Substitutions in a nanobody against a fungal cyclin-like protein

A tryptophan on one of the target's helices marks this binding site, with isoleucine and leucine side chains beside it and an asparagine- and methionine-bearing loop nearby. The target is a fungal cyclin-like domain-containing protein, possibly just one domain of it, and the binder is a nanobody (VHH). Every structure and binding outcome here is a computed prediction, not an experimental measurement.

Target sequence: MTISTKPNNTQTKKVVYDPISLSEYSSDIYKYMKELEIKLLPDPNYVEHQQEVTWSARTILINWIAEVHWKFRMQPETLYLTVNIIDRFLSVKSIKLNKFQLLGLCSLLISAKYEETVVPSIKDLVYMVNNMYTNEEIIQAERCVLVLLGFDLGYPGPMNFLRRISKADGYDTKTRTLAKYLIEITLLDEHFINCPPSVIASAAVLLARKILFNDHNWVK

Starting nanobody: QVQLVESGGGSVQAGGSLRLSCAASGSVSSIKAVGWFRQAPGKEREGVAALNKEFGVPYYANSVKGRFTVSLDNAKNTVYLQMNSLKPEDTALYYCAAMNRDTFWVLGPSEYDYWGQGTQVTVSA

The predicted pose of the binder on its target:
Amino acid sequence: MTISTKPNNTQTKKVVYDPISLSEYSSDIYKYMKELEIKLLPDPNYVEHQQEVTWSARTILINWIAEVHWKFRMQPETLYLTVNIIDRFLSVKSIKLNKFQLLGLCSLLISAKYEETVVPSIKDLVYMVNNMYTNEEIIQAERCVLVLLGFDLGYPGPMNFLRRISKADGYDTKTRTLAKYLIEITLLDEHFINCPPSVIASAAVLLARKILFNDHNWVK
Amino acid sequence: QVQLVESGGGSVQAGGSLRLSCAASGSVSSIKAVGWFRQAPGKEREGVAALNKEFGVPYYANSVKGRFTVSLDNAKNTVYLQMNSLKPEDTALYYCAAMNRDTFWVLGPSEYDYWGQGTQVTVSA
Repeated sequence: MTISTKPNNTQTKKVVYDPISLSEYSSDIYKYMKELEIKLLPDPNYVEHQQEVTWSARTILINWIAEVHWKFRMQPETLYLTVNIIDRFLSVKSIKLNKFQLLGLCSLLISAKYEETVVPSIKDLVYMVNNMYTNEEIIQAERCVLVLLGFDLGYPGPMNFLRRISKADGYDTKTRTLAKYLIEITLLDEHFINCPPSVIASAAVLLARKILFNDHNWVK
Repeated sequence: QVQLVESGGGSVQAGGSLRLSCAASGSVSSIKAVGWFRQAPGKEREGVAALNKEFGVPYYANSVKGRFTVSLDNAKNTVYLQMNSLKPEDTALYYCAAMNRDTFWVLGPSEYDYWGQGTQVTVSA
């Protein structure tokens, strides 16, 4: 027990200066996040309604998007929202493979505008992807995606829930780091598409704890 | 190993057409994507057109969309670039390239493993 809890001494400070609404407000926010995560779940079987898109094609797209995301030094939340947008779009609209990469790119741009303080310009994005699309193509695709999704972008990704779990259970860096990795690999696997982010985060923490506490002494 | 040999370059006046060919030999069954690249004097090599073999989807740089067409003849292991409505700005050394990875970076030259020697295309005003 070497964790120094930051000046979050609840007994003295919170009673006097923050007596009420922050704690109660956090509970209401959590309830809202639980509602949104279900509302914004993609169809786990959407490939059955797609003419050209396969699960293999999705994996290739998400890997490529992750590379673009990394090159722009974006936040993890941006990547999770991007994948949610892609899956939700594909849940309601059939797309040809020649537009598939454009869908990925515009979804990343939408997510960056929603999550990032500094957003890549369309020019920078076009240049980064070897001038494959015009500014107009990206703008029109962006509008199409937003309209189709009803501008519902408030997806509470697994990182949001991971932070709440870590705060409640203490801040074990090793467990948190392994859990982040476990969450990240679920992006590539279609079996997790309809799994609520809160369940993904909780399961990742539980599994990370089992691995770290019993890595040399695994019990059946 | 894969060897690539380009042919079909030459000189043409603006508005003209040329057809480039790229014959592939060796371990051609491992190829996942083929592409055409060009390099003008003093400029970096840039992607022009590419074809992903698994998806069969052609990709084009914005500067050539509607004017150039990439195609593949599997029986001859030959990739073609049909270049119509040529402009002086299209003047460059054109390279054929291939890679054995599945990726959407198909117009990125750093992704390609095998390269031809290039064929010159010159478009006079």

Residues are numbered sequentially along each chain, not by an antibody scheme. At the start, the binder's CDR3 places F104 and W105 against that tryptophan, W64, while CDR2 lies along the target's A57, I60, L97, N98 and M132. Framework residues N62 and K65 hydrogen-bond to the backbone of the target loop, and K65 forms a salt bridge with the target's E137. Each mutant is built on the best design so far, called the reference, and compared with it.

1. V57E changes a CDR2 valine that rests against the target's L97 and N98. Applied to this binder, it yields a looser predicted binder, and the reference stays. The mutant cannot be placed on the target with confidence. A likely reason is that a small nonpolar group suits this spot, whereas a carboxylate would give up water to sit beside a leucine.

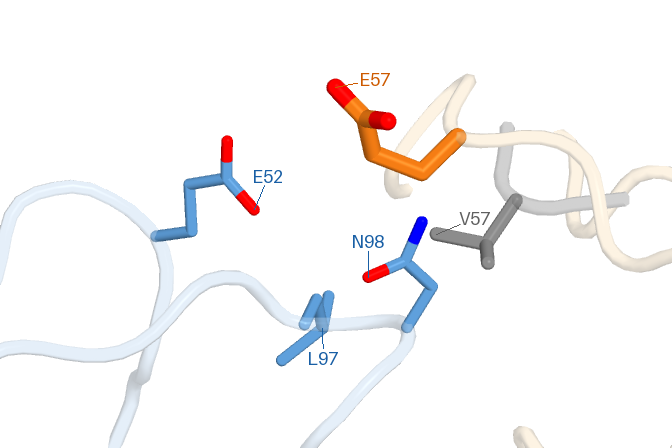
V57E near target residues E52, L97 and N98, with the old side chain in gray, the new one in orange and the target's residues in blue. The close-ups each come from a single predicted structure, whose polar contacts are dashed; only those that persist from model to model count as bonds in the text.

2. L107T replaces a CDR3 leucine that lies against N130 and M132 in the target loop. The substitution compromises predicted affinity and is set aside. No reliable binding geometry emerges. Threonine is shorter and branches next to the backbone, so it probably cannot fill the space as leucine does.

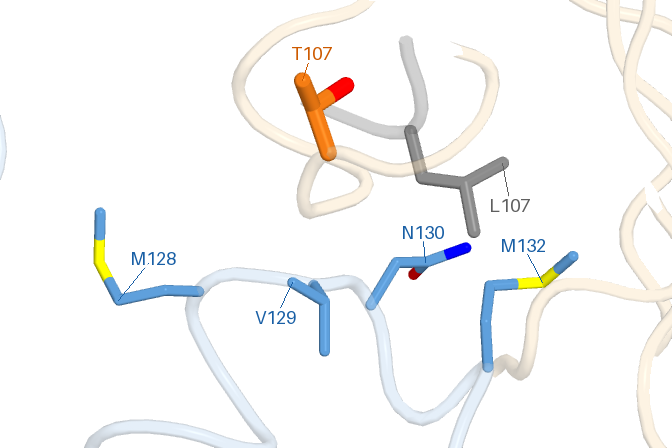
L107T with target residues M128, V129, N130 and M132.

3. F104R alters the CDR3 residue that nestles among the target's I60, L61, W64, F100 and Q101 and hydrogen-bonds to Q101 through its backbone. This mutant is expected to lose affinity, so F104 stays. Its position on the target is uncertain. The pocket is largely hydrophobic, and trading a flat ring for a charged, flexible chain plausibly costs both fit and solvation.

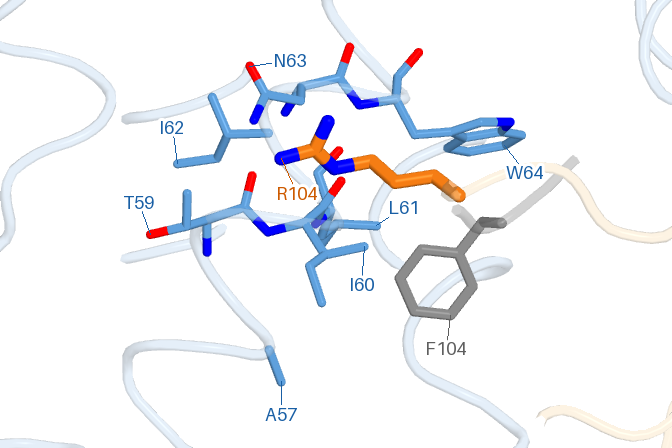
F104R overlaid on the reference pose, with target residues including I60, L61 and W64.

4. N52M changes a CDR2 asparagine that has no consistent contact with the target. The mutant is a keeper, predicted to bind far better, and becomes the reference. M52 only grazes the target's I60, too little to explain so large a gain. It may help by supporting the shape of the binder's own loops, but that is conjecture.

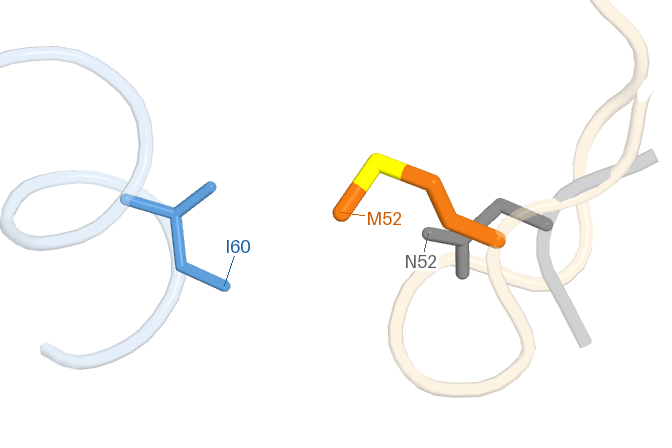
N52M with target residue I60.

5. D102E lengthens a CDR3 acidic side chain that touches the target's I60. It yields a tighter binder in the prediction and is carried forward. E102 still meets I60, while elsewhere the binder's E54 gains a hydrogen bond to the target's T54, and the binder's V106 reaches the target's M132. The benefit may come from a small resettling of the interface in this background, since position 102 finds no new partner.

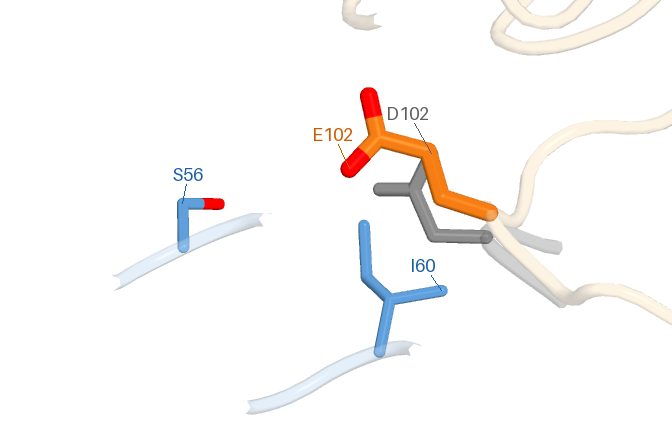
D102E with target residues S56 and I60.

6. E54K+F104Y changes both CDR2 and CDR3. The binder's E54 hydrogen-bonds to the target's T54 and S56, and F104 fills the pocket beside W64. The pair greatly boosts predicted affinity, and both substitutions enter the reference. K54 keeps the bond to S56, gives up T54 and leans on I60, as lysine's long hydrocarbon stem allows. Y104 preserves the aromatic ring and the pocket contacts except F100. The binder's N62 gains the target's T134 but loses M132, and the binder's F55 loses F100. Neither substitution is tested alone, so the credit cannot be divided.

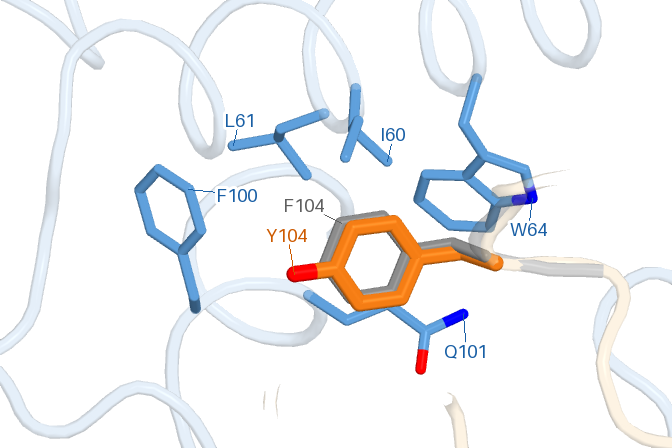
F104Y with target residues I60, L61, W64, F100 and Q101.

7. V57N+Y59R replaces the CDR2 valine that now touches the target's N98 and the tyrosine that covers its M132. The mutant is expected to lose a great deal of affinity, and neither substitution is kept. It has no dependable docked arrangement. Both changes make the surface more polar, which may spoil its nonpolar contacts, but either could be the main cause.

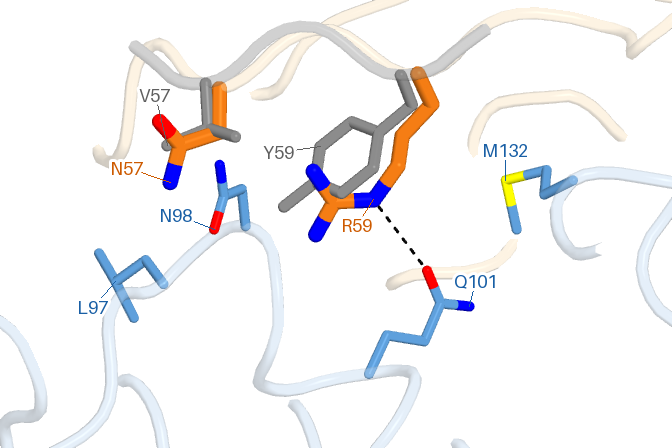
V57N+Y59R with target residues L97, N98, Q101 and M132.

8. L107I swaps the leucine against the target's N130 and M132 for its isomer. This mutant is one to drop, as it is predicted to bind far worse. The complex is no longer modelled with confidence. Size and hydrophobicity are essentially unchanged, which points to shape: like threonine, isoleucine branches at the first side-chain carbon, and leucine branches one carbon farther out.

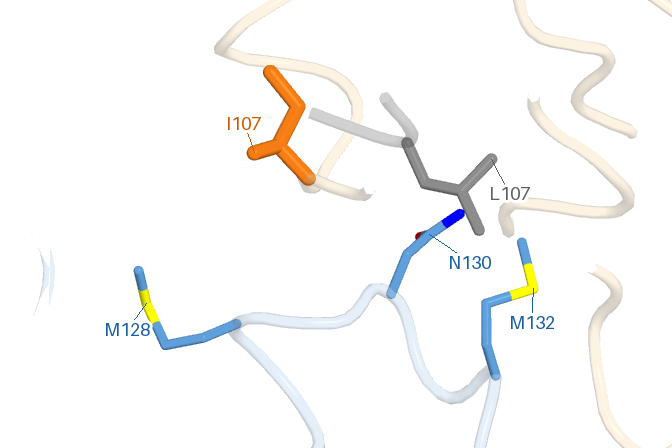
L107I with target residues M128, N130 and M132.

9. G108F adds a ring to a CDR3 glycine whose backbone hydrogen-bonds to the target's N130 in the reference. It yields a much looser predicted binder and is discarded. F108 reaches the target's Y127, M128 and N130, and the binder's L107 gains a backbone hydrogen bond to N130. However, the binder's N62 loses hydrogen bonds to the backbone of N131 and Y133, and K54 leaves I60. The bulky ring seems to shift the binder, making local contacts at the expense of established ones.

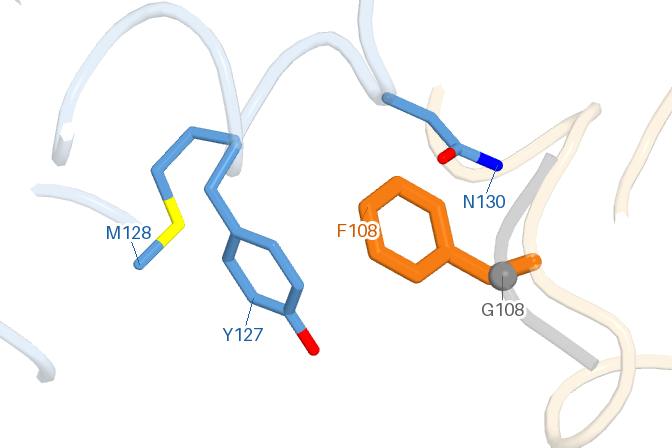
G108F with target residues Y127, M128 and N130.

10. G108S puts a small polar side chain on the same glycine, the backbone partner of the target's N130. The substitution leaves predicted affinity about the same, so the reference keeps G108. S108 only brushes N130. Glycine itself thus appears dispensable, and the trouble with phenylalanine is more likely its bulk.

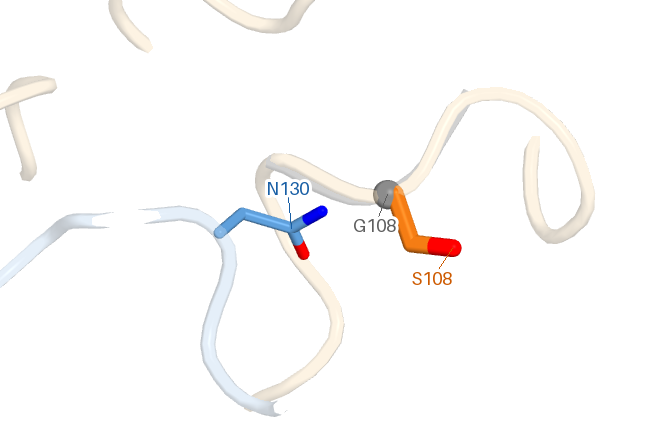
G108S with target residue N130.

11. W105I+L107S changes the CDR3 tryptophan that spans the target's W64, E67, V68, K71 and M128 and hydrogen-bonds to E67, along with the leucine against N130 and M132. The mutant is expected to lose affinity heavily and is not retained. No trustworthy pose is found. Isoleucine lacks the indole's broad face and hydrogen-bond donor, and serine lacks leucine's reach. Because other changes at 107 hurt on their own, the cost of losing W105 remains unknown.

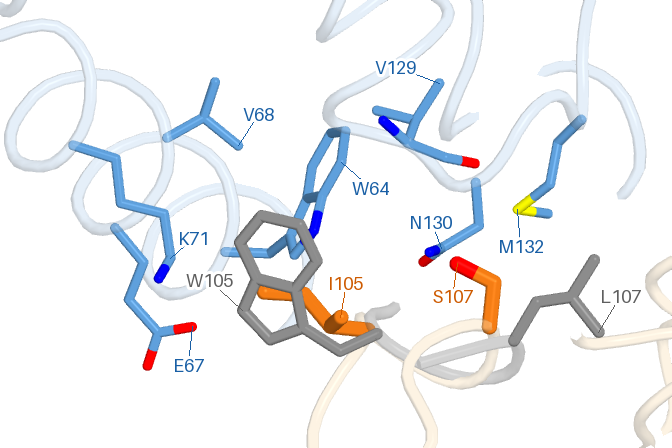
W105I+L107S overlaid on the reference pose, with target residues including W64, E67, V68, K71, N130 and M132.

12. E102D returns the glutamate beside the target's I60 to the original aspartate. The prediction is no gain and no loss, and E102 stays. D102 still touches I60, although the binder's Y104 loses its backbone hydrogen bond to Q101. The earlier advantage of glutamate therefore seems to depend on background, fading once K54 and Y104 are present.

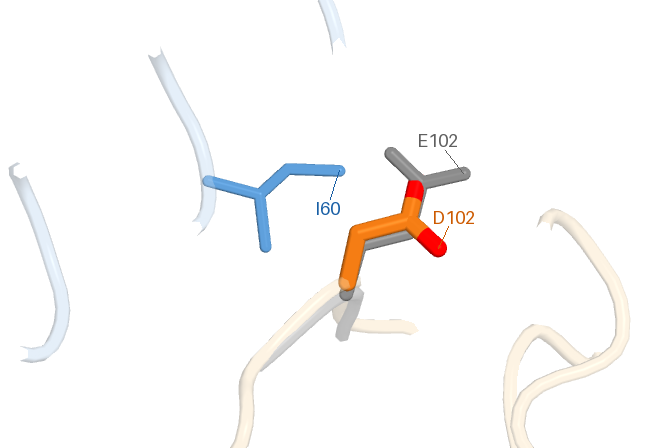
E102D with target residue I60.

13. Y104D replaces the ring that sits among the target's I60, L61, W64 and Q101. It yields a far looser binder in the prediction, so Y104 remains. The mutant settles into no convincing position. Aspartate would leave much of the pocket empty and bury a charge. Together with the arginine result, this suggests that neither sign of charge suits the pocket.

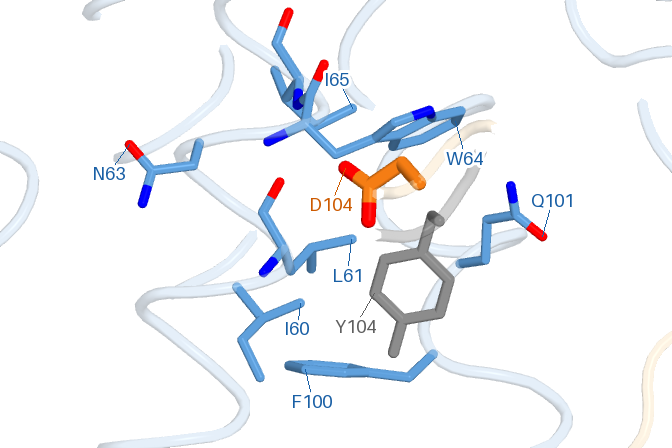
Y104D overlaid on the reference pose, with target residues including I60, L61, W64, F100 and Q101.

14. L107V shortens the leucine that meets the target's N130 and M132. The substitution severely compromises predicted affinity and is rejected. Again the binder cannot be placed reliably. Valine shares the early branch of threonine and isoleucine, reinforcing the inference that hydrophobicity alone is insufficient here.

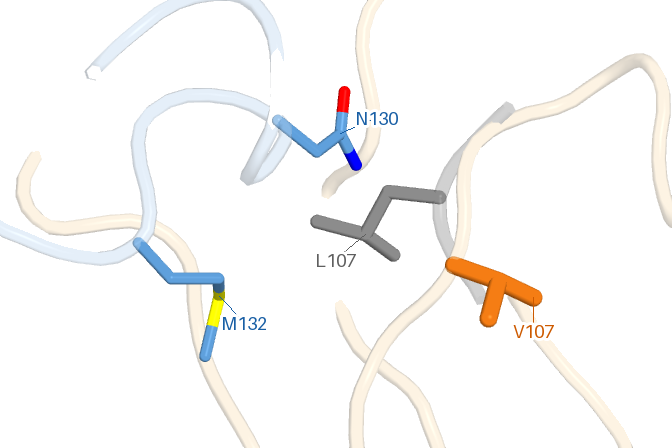
L107V with target residues N130 and M132.

15. L107F puts an aromatic ring in place of that leucine beside the target's N130 and M132. The mutant is expected to lose affinity, and the reference stands. F107 keeps both contacts, but backbone hydrogen bonds disappear between the binder's Y104 and the target's Q101, and between G108 and the target's N130. Phenylalanine branches where leucine does, which may preserve the pose, while its larger ring probably nudges CDR3 out of place.

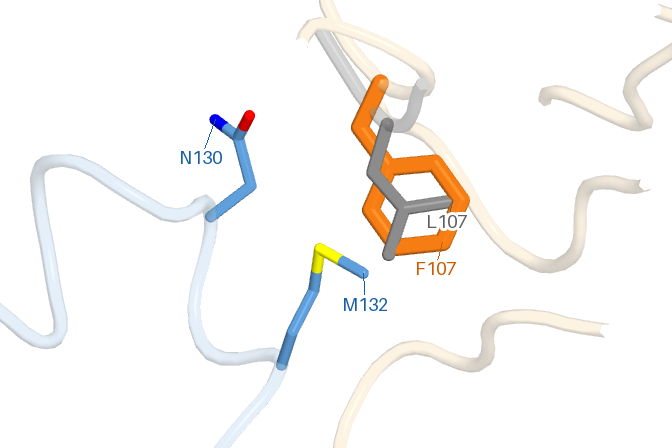
L107F with target residues N130 and M132.

The best design overall is the reference established by mutant 6, carrying N52M+E54K+D102E+F104Y. It is predicted to bind far better than the starting nanobody, with a confidently modelled interface.

Final nanobody: QVQLVESGGGSVQAGGSLRLSCAASGSVSSIKAVGWFRQAPGKEREGVAALMKKFGVPYYANSVKGRFTVSLDNAKNTVYLQMNSLKPEDTALYYCAAMNRETYWVLGPSEYDYWGQGTQVTVSA

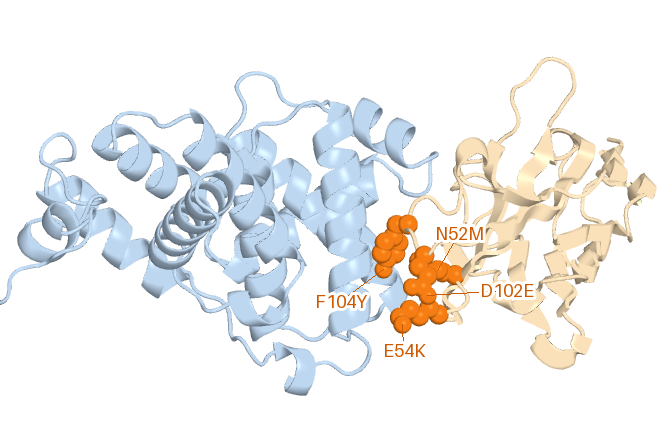
The whole final complex, with the target in pale blue, the binder in pale orange and the side chains that differ from the start as orange spheres.

For this target, the predictions favor a binder with an aromatic ring at 104, in the pocket formed by the target's I60, L61 and W64, and specifically leucine at 107, against N130 and M132. The binder's W105, F55 and Y59 supply further broad contacts, and N62 and K65 hold the target loop, although none of these is tested alone. Methionine is favored over asparagine at 52, and K54 is favored in combination with Y104. In the final background, either acidic residue serves at 102, and glycine or serine at 108. The predictions argue against charge at 104, glutamate in place of V57, bulk at 108, and even conservative replacements for L107.